The surface that the nanobody covered was made of helices and a connecting loop, with hydrophobic side chains interspersed among lysines. It belonged to a CopG family transcriptional regulator from Actinomycetes, possibly represented here by a single domain. All structures and all shifts in binding came from computation, and none from measurement.

Target sequence: MVEQKKPGHRDRGRRRQLMSRVPDDQYAVYEAEAHKLGIPIGSYATMELAKLHKLPIPQYILDELKRAKERREAEAREAARDQIAGLDSLEGGRPLARSA

Starting nanobody: QVQLQESGGGLEQPGGSLRLSCATSGVGGFIFDLGWYRQAPGKQRELVATFLGSGGTIYADFVEGRFTISRDNAKNTVYLQMNGLRPEDTAVYYCHALIFDEDSQVALDYWGQGTQVTVSS

Predicted structure:
Amino acid sequence: MVEQKKPGHRDRGRRRQLMSRVPDDQYAVYEAEAHKLGIPIGSYATMELAKLHKLPIPQYILDELKRAKERREAEAREAARDQIAGLDSLEGGRPLARSA
Amino acid sequence: QVQLQESGGGLEQPGGSLRLSCATSGVGGFIFDLGWYRQAPGKQRELVATFLGSGGTIYADFVEGRFTISRDNAKNTVYLQMNGLRPEDTAVYYCHALIFDEDSQVALDYWGQGTQVTVSS
Repeated sequence: MVEQKKPGHRDRGRRRQLMSRVPDDQYAVYEAEAHKLGIPIGSYATMELAKLHKLPIPQYILDELKRAKERREAEAREAARDQIAGLDSLEGGRPLARSA
Repeated sequence: QVQLQESGGGLEQPGGSLRLSCATSGVGGFIFDLGWYRQAPGKQRELVATFLGSGGTIYADFVEGRFTISRDNAKNTVYLQMNGLRPEDTAVYYCHALIFDEDSQVALDYWGQGTQVTVSS
């Protein structure tokens, strides 16, 4: 009897590479947003394009988001247990700074 | 099923304040966006302010620091504090959410019924 984890599991399915060069200051924004979500910048880009075009969001990205959320919640519980009084500020707002 | 219910609109004088509330219920997926749009007569619906799934916020340029979005997760409610109101802020304000839908596998938009904000000239 062999009940092992699923060898050869396809976590991401078939995918094609999309490559783009972006201005450094814009890349920094994308990188920061991906970091706050706790997912790779490539997953962030894929997710945002799927959202924009009303396409299915790949399941592996939903799984990444769930795992990242669980990690943040676990870290918050640990920090609260270790700290007596301090509370971290979450985040401030940023303006939608767009002009044509 | 997702439901969004706005309240807090009304008539105000220029320079006055209003606080809009949006109670959310029936959310069964990851929330990508949760916030506020507005639509004035004869104009297209436009973003006012929103929370992102990352926890960050975006404000439209016309807000100019006058409005603040906030949330109370225990009450499943998002708020828009509107200060320094101007006649051009007159519009129907809509609560909006962009939420992952397990059945269709896409992010879907959800809208409240809207609440009227009127600022006299």

Numbering runs sequentially along each chain and follows no antibody scheme. At the start, binder F30 and F32 in CDR1 lay against target L65 and target M47, K51 and I57, respectively. In CDR2, S54 hydrogen-bonded to target E33 and touched K36 and L37. In CDR3, F100 met target I57 and L62, Q105 paired its backbone with that of target I57, V106 covered target K54, L55 and P56, and D109 formed a salt bridge with target K54. All mutations were in the binder, each design being built on and compared with the baseline, the best sequence up to that point.

With G55->S + Y59->W, computed binding went down sharply. Neither CDR2 residue had been in steady contact with the target, and the variant could not be placed reliably. The contacts offered no explanation, though replacing a glycine can restrict a loop's shape.

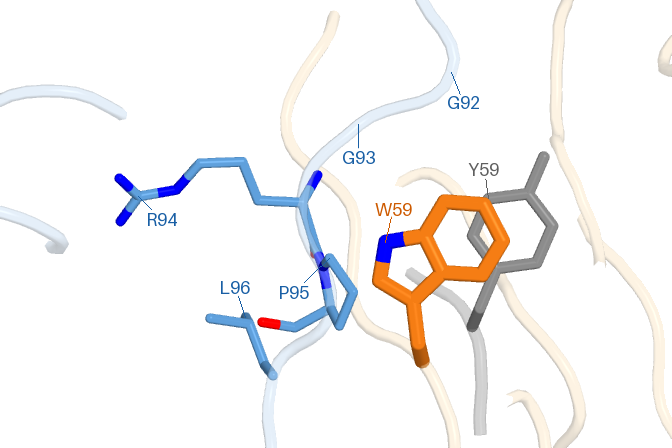
Y59->W is shown with target residues G92 to L96, with the old side chain in gray, the new one in orange and the target in blue. The close-ups each come from a single predicted structure, whose polar contacts are dashed; only those that persist from model to model count as bonds in the text.

T57->K + Q105->P also sent computed binding far down. Binder T57 in CDR2 had no lasting contact, but Q105 had supplied the backbone hydrogen bond to target I57. Proline lacks an amide hydrogen and constrains the chain, so it may have disrupted that pairing, although the modelled complex was too uncertain to tell.

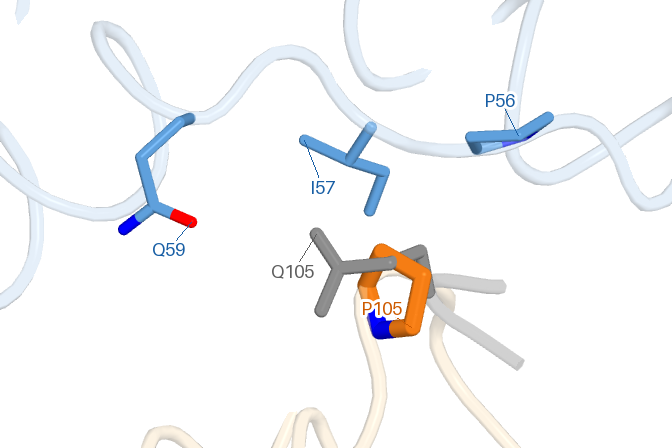
Q105->P is shown with target P56, I57 and Q59.

A large drop in computed binding followed F30->I + T57->P. The ring of binder F30 had rested on target L65, and no dependable binding position emerged for the variant. The shorter isoleucine may have lost that reach, or proline may have distorted CDR2.

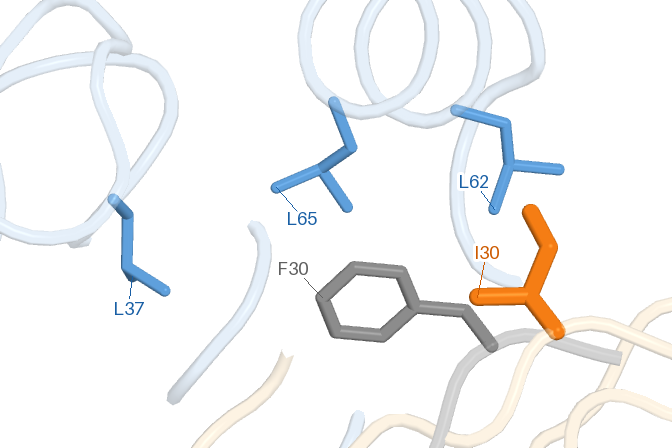
F30->I is shown with target L37, L62 and L65.

For I58->W + L98->E + F100->Y, computed binding fell steeply. Binder I58 had made no steady contact, L98 had grazed target K51 and K54, and F100 had sat against target I57 and L62. A hydroxyl could be costly beside those last two hydrophobic residues, but the variant's placement was too doubtful to single out a cause.

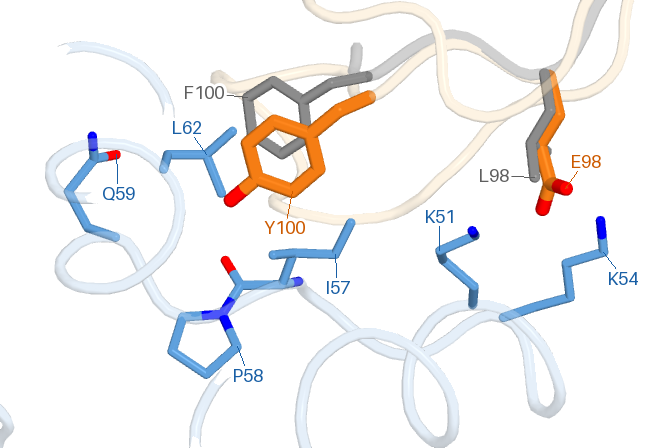
F100->Y + L98->E is overlaid on the earlier design's pose, with target K51, K54, I57 and L62.

F30->Y + L98->Y likewise took computed binding a long way down. Tyrosine added a polar tip to the binder ring that met target L65, and added bulk at CDR3 position 98, near target K51 and K54. Either could have interfered, and no trustworthy complex was available to distinguish them.

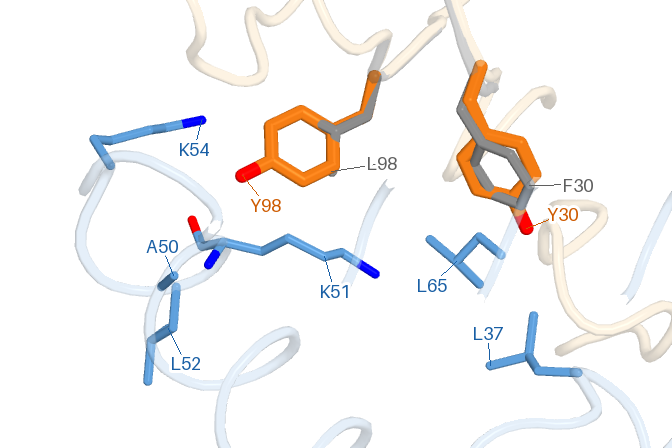
F30->Y + L98->Y is overlaid on the earlier design's pose, with target L37, K51, K54 and L65.

With G53->I + S104->T, computed binding went up. In CDR2, glycine had only brushed target L37, whereas isoleucine nestled against both L37 and L65. Binder F30 also gained target L62 and K66, and Q105 gained target P56, while F32 lost target I57. Position 104 had no steady contact in either form, so added hydrophobic packing at 53 was the likelier cause, though it was not tested alone. Both mutations entered the baseline.

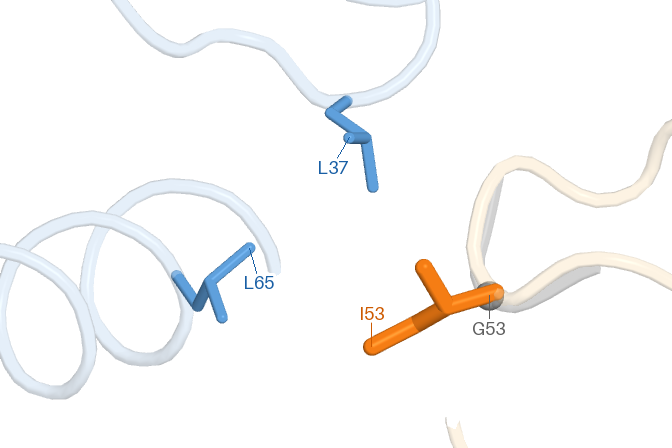
G53->I is shown with target L37 and L65.

G56->R + Q105->R raised computed binding as well. Binder position 56 went from skimming target K36 to lying against target E33, an acidic neighbor suited to arginine, although no salt bridge was seen. Binder R105 kept the contact with target P56 and the backbone pairing with I57, and added a hydrogen bond to Q59. Binder F32 also regained target I57. Either arginine could have contributed, and both were carried forward.

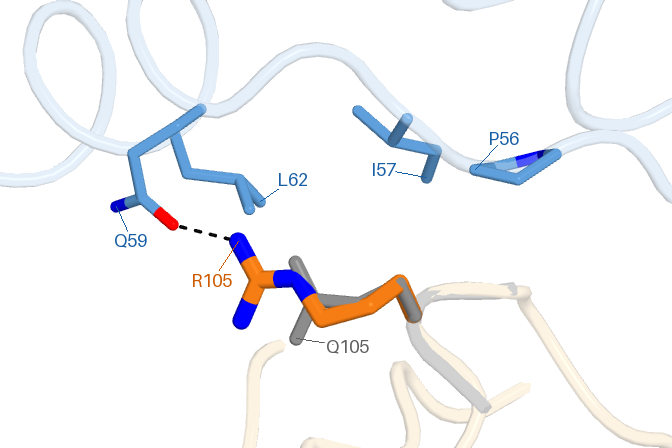
Q105->R is shown with target P56, I57, Q59 and L62.

Computed binding went down with L98->E + V106->I. Binder E98 formed salt bridges with target K51 and K54, and I106 kept target K54 and P56 but lost L55. Binder F30 also let go of target L62, and R105 lost its bond to target Q59. The new charge pairs may have been too weak to repay these losses and the cost of stripping water from glutamate. The baseline stayed as it was.

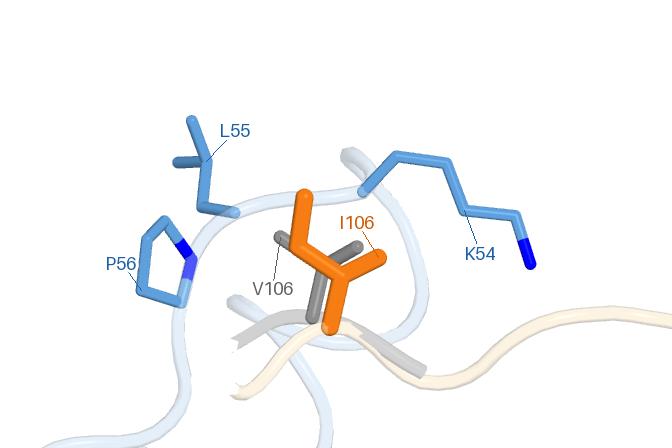
V106->I is shown with target K54, L55 and P56.

F100->Y + A107->T brought computed binding down by a wide margin. Binder Y100 still met target L62 but no longer I57, and T107 lost the backbone hydrogen bond that alanine had made to target K54. Binder F32 picked up target L65, while the bond from R105 to target Q59 disappeared. The added hydroxyl and the branched threonine might each have unsettled CDR3 along the target loop.

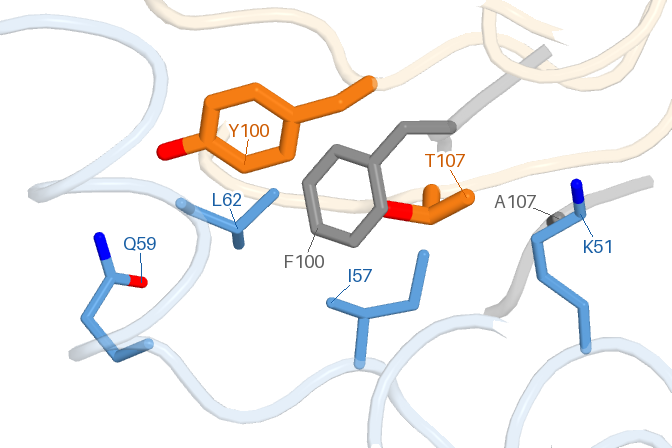
F100->Y + A107->T is shown with target K51, I57, Q59 and L62.

After D33->Q + I53->V + L98->R, computed binding was much lower. Binder D33 in CDR1 and L98 in CDR3 had both been at the edge of target K51, so these mutations removed a negative charge and added a positive one near a lysine. Valine also shortened the side chain facing target L37. These remained possible causes only, since the variant found no reliable position.

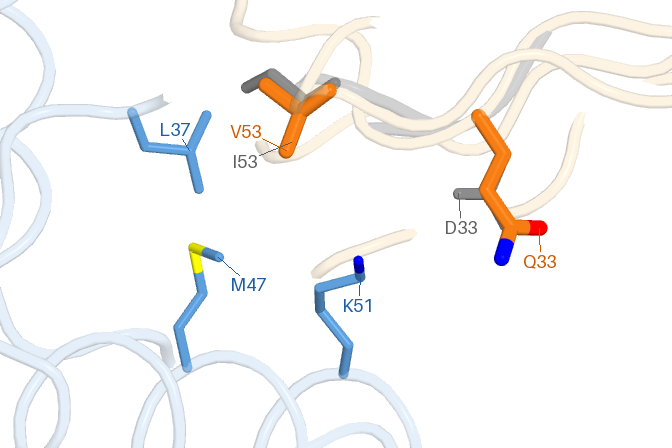
I53->V + D33->Q is overlaid on the earlier design's pose, with target L37, M47 and K51.

F32->L + L52->I cut computed binding heavily. Binder L32 retained target K51 but lost M47 and I57, while position 52 in CDR2 stayed in marginal contact with target E33. Salt bridges appeared from binder D33 to target K51 and from binder R56 to target E33, and R105 lost its bond to target Q59. The charge pairs apparently could not replace the broad hydrophobic coverage of the phenylalanine ring.

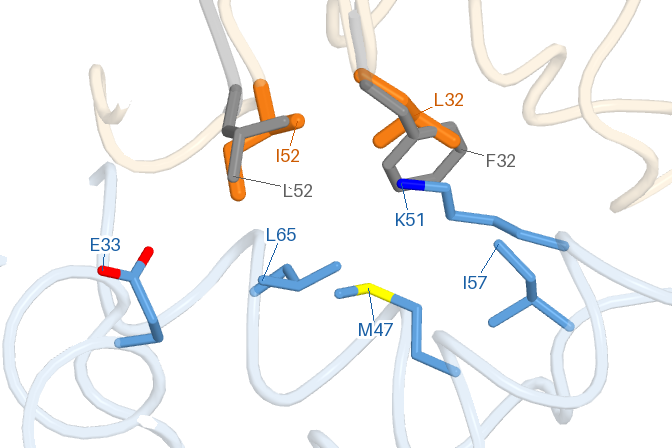
F32->L + L52->I is shown with target E33, M47, K51 and I57.

With F100->I + V106->I + L108->E, computed binding rose. Binder I100 kept target L62 and gave up I57, I106 kept target K54 and P56 without L55, and position 108 remained free of steady contacts. Binder R105 traded its hydrogen bond to target Q59 for one to the I57 backbone and settled against Q59 and L62, while F30 lost target L62. The smaller residue at 100 may have made room for that arginine, but no mutation was isolated. All three joined the baseline.

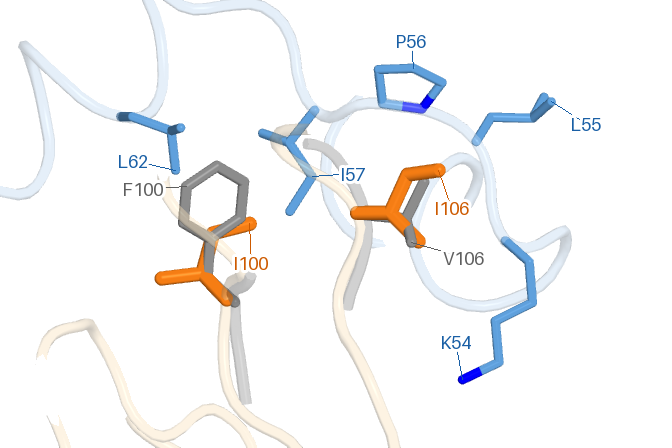
V106->I + F100->I is shown with target K54, L55, P56, I57 and L62.

L98->R + R105->L drove computed binding far down. Binder R98 put a positive charge close to target K54. L105 preserved the backbone pairing and the contact with target P56, but lost Q59, L62 and the extra bond to I57. The links from binder A107 to target K54 and binder R56 to target E33 also vanished, although F30 gained target L62 and I100 gained target I57. Repulsion and the shorter reach at 105 probably both mattered.

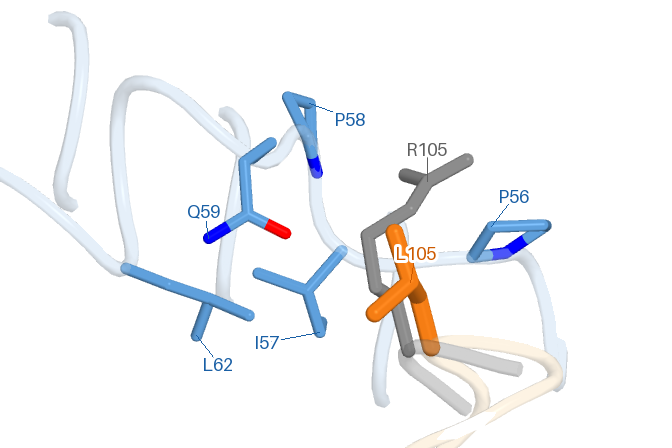
R105->L is shown with target P56, I57, Q59 and L62.

Computed binding dropped greatly with F30->Y + I100->R. In the baseline, binder F30 had leaned on target L65 and K66, and I100 on target L62. Introducing a hydroxyl and a charge at these largely hydrophobic contacts was plausibly unfavorable, but the variant's arrangement on the target was unresolved.

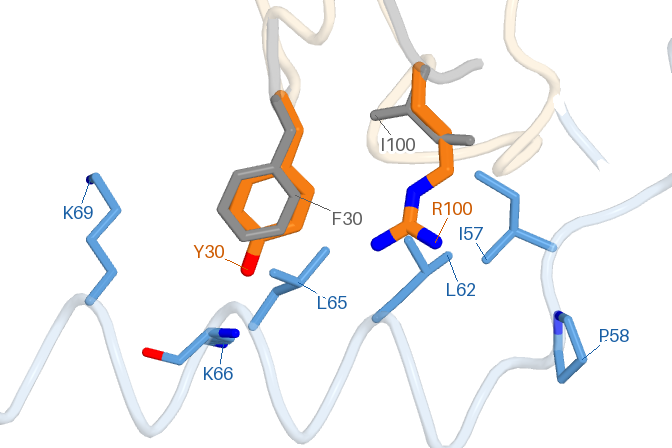
F30->Y + I100->R is overlaid on the earlier design's pose, with target L62, L65, K66 and K69.

D33->T + I53->F produced a steep decline in computed binding. Binder T33 lost the faint contact with target K51. F53 reached beyond target L37 to L65 and K69, and the backbones of binder 53 and 54 bonded to target R72. However, binder S54 lost target E33 and L37, R56 came near the like charge of target K36, and F32 exchanged target I57 for L65. The larger ring may have pushed CDR2 out of position.

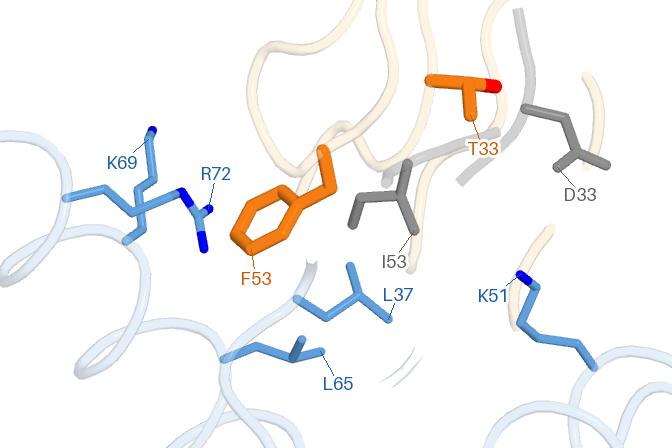
I53->F + D33->T is shown with target L37, K51, L65, K69 and R72.

For L98->E + R105->W + I106->V, computed binding went down. Binder E98 again paired with target K51 and K54, and V106 touched the same residues as isoleucine. W105 covered target P56, Q59 and L62 and kept the backbone pairing, but lacked arginine's additional bond to I57. Binder A107 also lost its bond to target K54. These hydrogen bonds may have been worth more than the salt bridges.

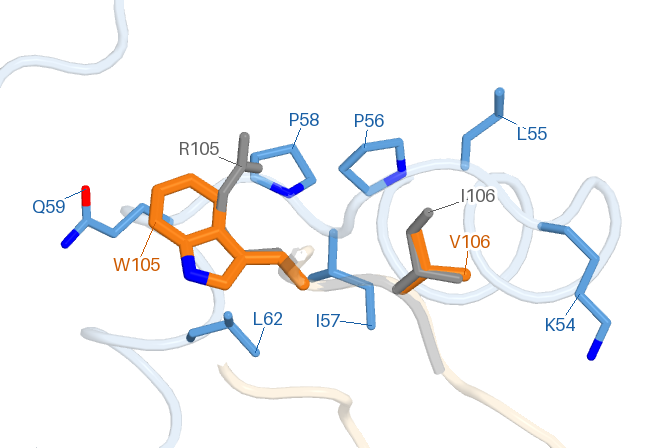
R105->W + I106->V is shown with target K54, P56, I57, Q59 and L62.

R105->F + D109->E lowered computed binding too. Binder E109 maintained the salt bridge to target K54, and F105, like tryptophan, kept the packing and backbone pairing without the extra bond to target I57. The bond from binder A107 to target K54 was again absent, despite gains between binder D33 and target K51 and between I100 and target I57. An aromatic ring seemed to reproduce only part of arginine's role.

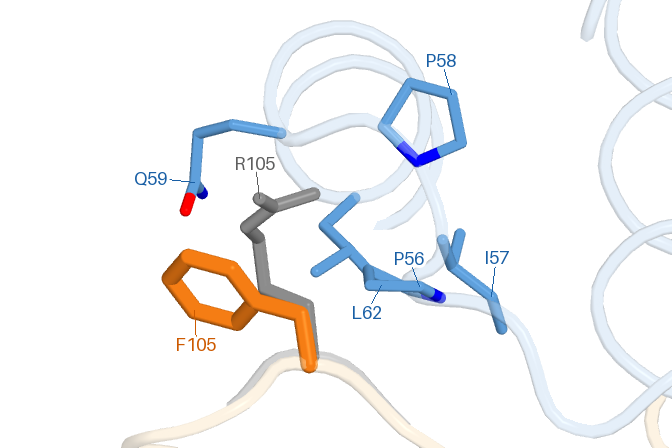
R105->F is shown with target P56, I57, Q59 and L62.

With F32->Y + L52->G + R56->S, computed binding decreased. Binder Y32 kept target M47 and hydrogen-bonded to E48, but left K51 and I57, the latter now touched by binder I100. Neither G52 nor S56 stayed in contact with target E33. The hydroxyl may have drawn the ring from its hydrophobic seat, while the smaller residues reduced the coverage by CDR2.

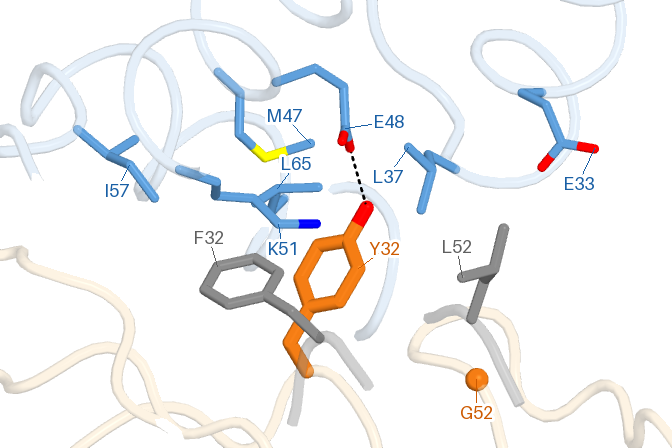
F32->Y + L52->G is shown with target E33, M47, E48, K51 and I57.

F30->Y + R56->I left computed binding far below the baseline. Binder Y30 touched target L62 instead of L65 and K66, and I56 moved from target E33 to K36. Every design with tyrosine at 30 had fared badly, suggesting a poorly tolerated hydroxyl, though another mutation always accompanied it.

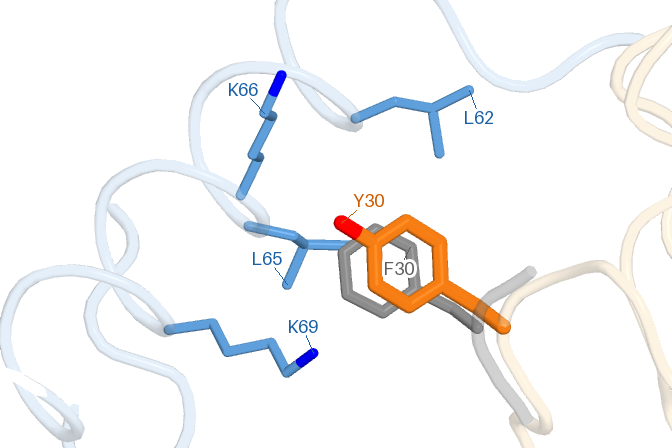
F30->Y is shown with target L62, L65, K66 and K69.

The best design overall carried G53->I + G56->R + F100->I + S104->T + Q105->R + V106->I + L108->E. Its computed binding was far above that of the starting nanobody, and its interface was modelled with confidence.

Best sequence: QVQLQESGGGLEQPGGSLRLSCATSGVGGFIFDLGWYRQAPGKQRELVATFLISGRTIYADFVEGRFTISRDNAKNTVYLQMNGLRPEDTAVYYCHALIIDEDTRIAEDYWGQGTQVTVSS

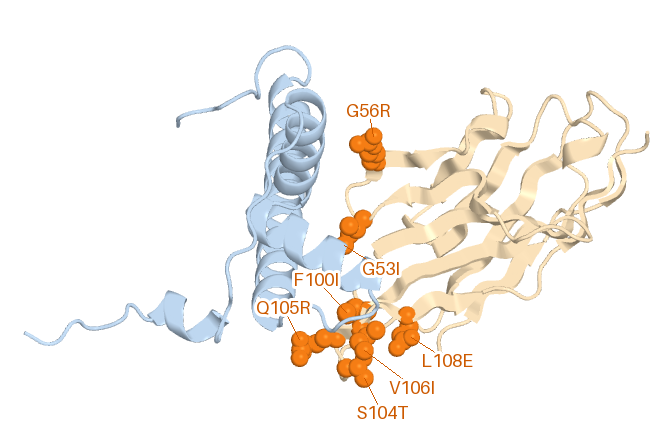
The whole final complex is shown with the target in pale blue, the binder in pale orange and the side chains that differed from the start as orange spheres.

On the target's helices, the predictions favored hydrophobic side chains of the appropriate size. These were phenylalanine at binder 30 against target L65 and K66, phenylalanine at 32 across target M47, K51 and loop residue I57, isoleucine at 53 against target L37, and isoleucine at 100 against target L62. Target E33 was served by a hydrogen bond from the small, polar binder S54 and by contact with R56.

Along the target loop, the predictions favored a CDR3 that could hydrogen-bond to the backbone. Arginine at binder 105 combined bonds to target I57 with the length to cover P56, Q59 and L62. A branched hydrophobic residue at 106 covered target K54 and P56, while the A107 backbone and an acid at 109 held K54.

The predictions disfavored tyrosine at binder 30, 32 or 100, smaller residues at 30 or 32, a bulky ring at 53, proline or purely hydrophobic side chains at 105, and any tested replacement of L98, even one that formed salt bridges. Because mutations always came in groups, these preferences were inferences, but added charge pairs repeatedly failed to raise computed binding when existing packing or backbone hydrogen bonds were lost.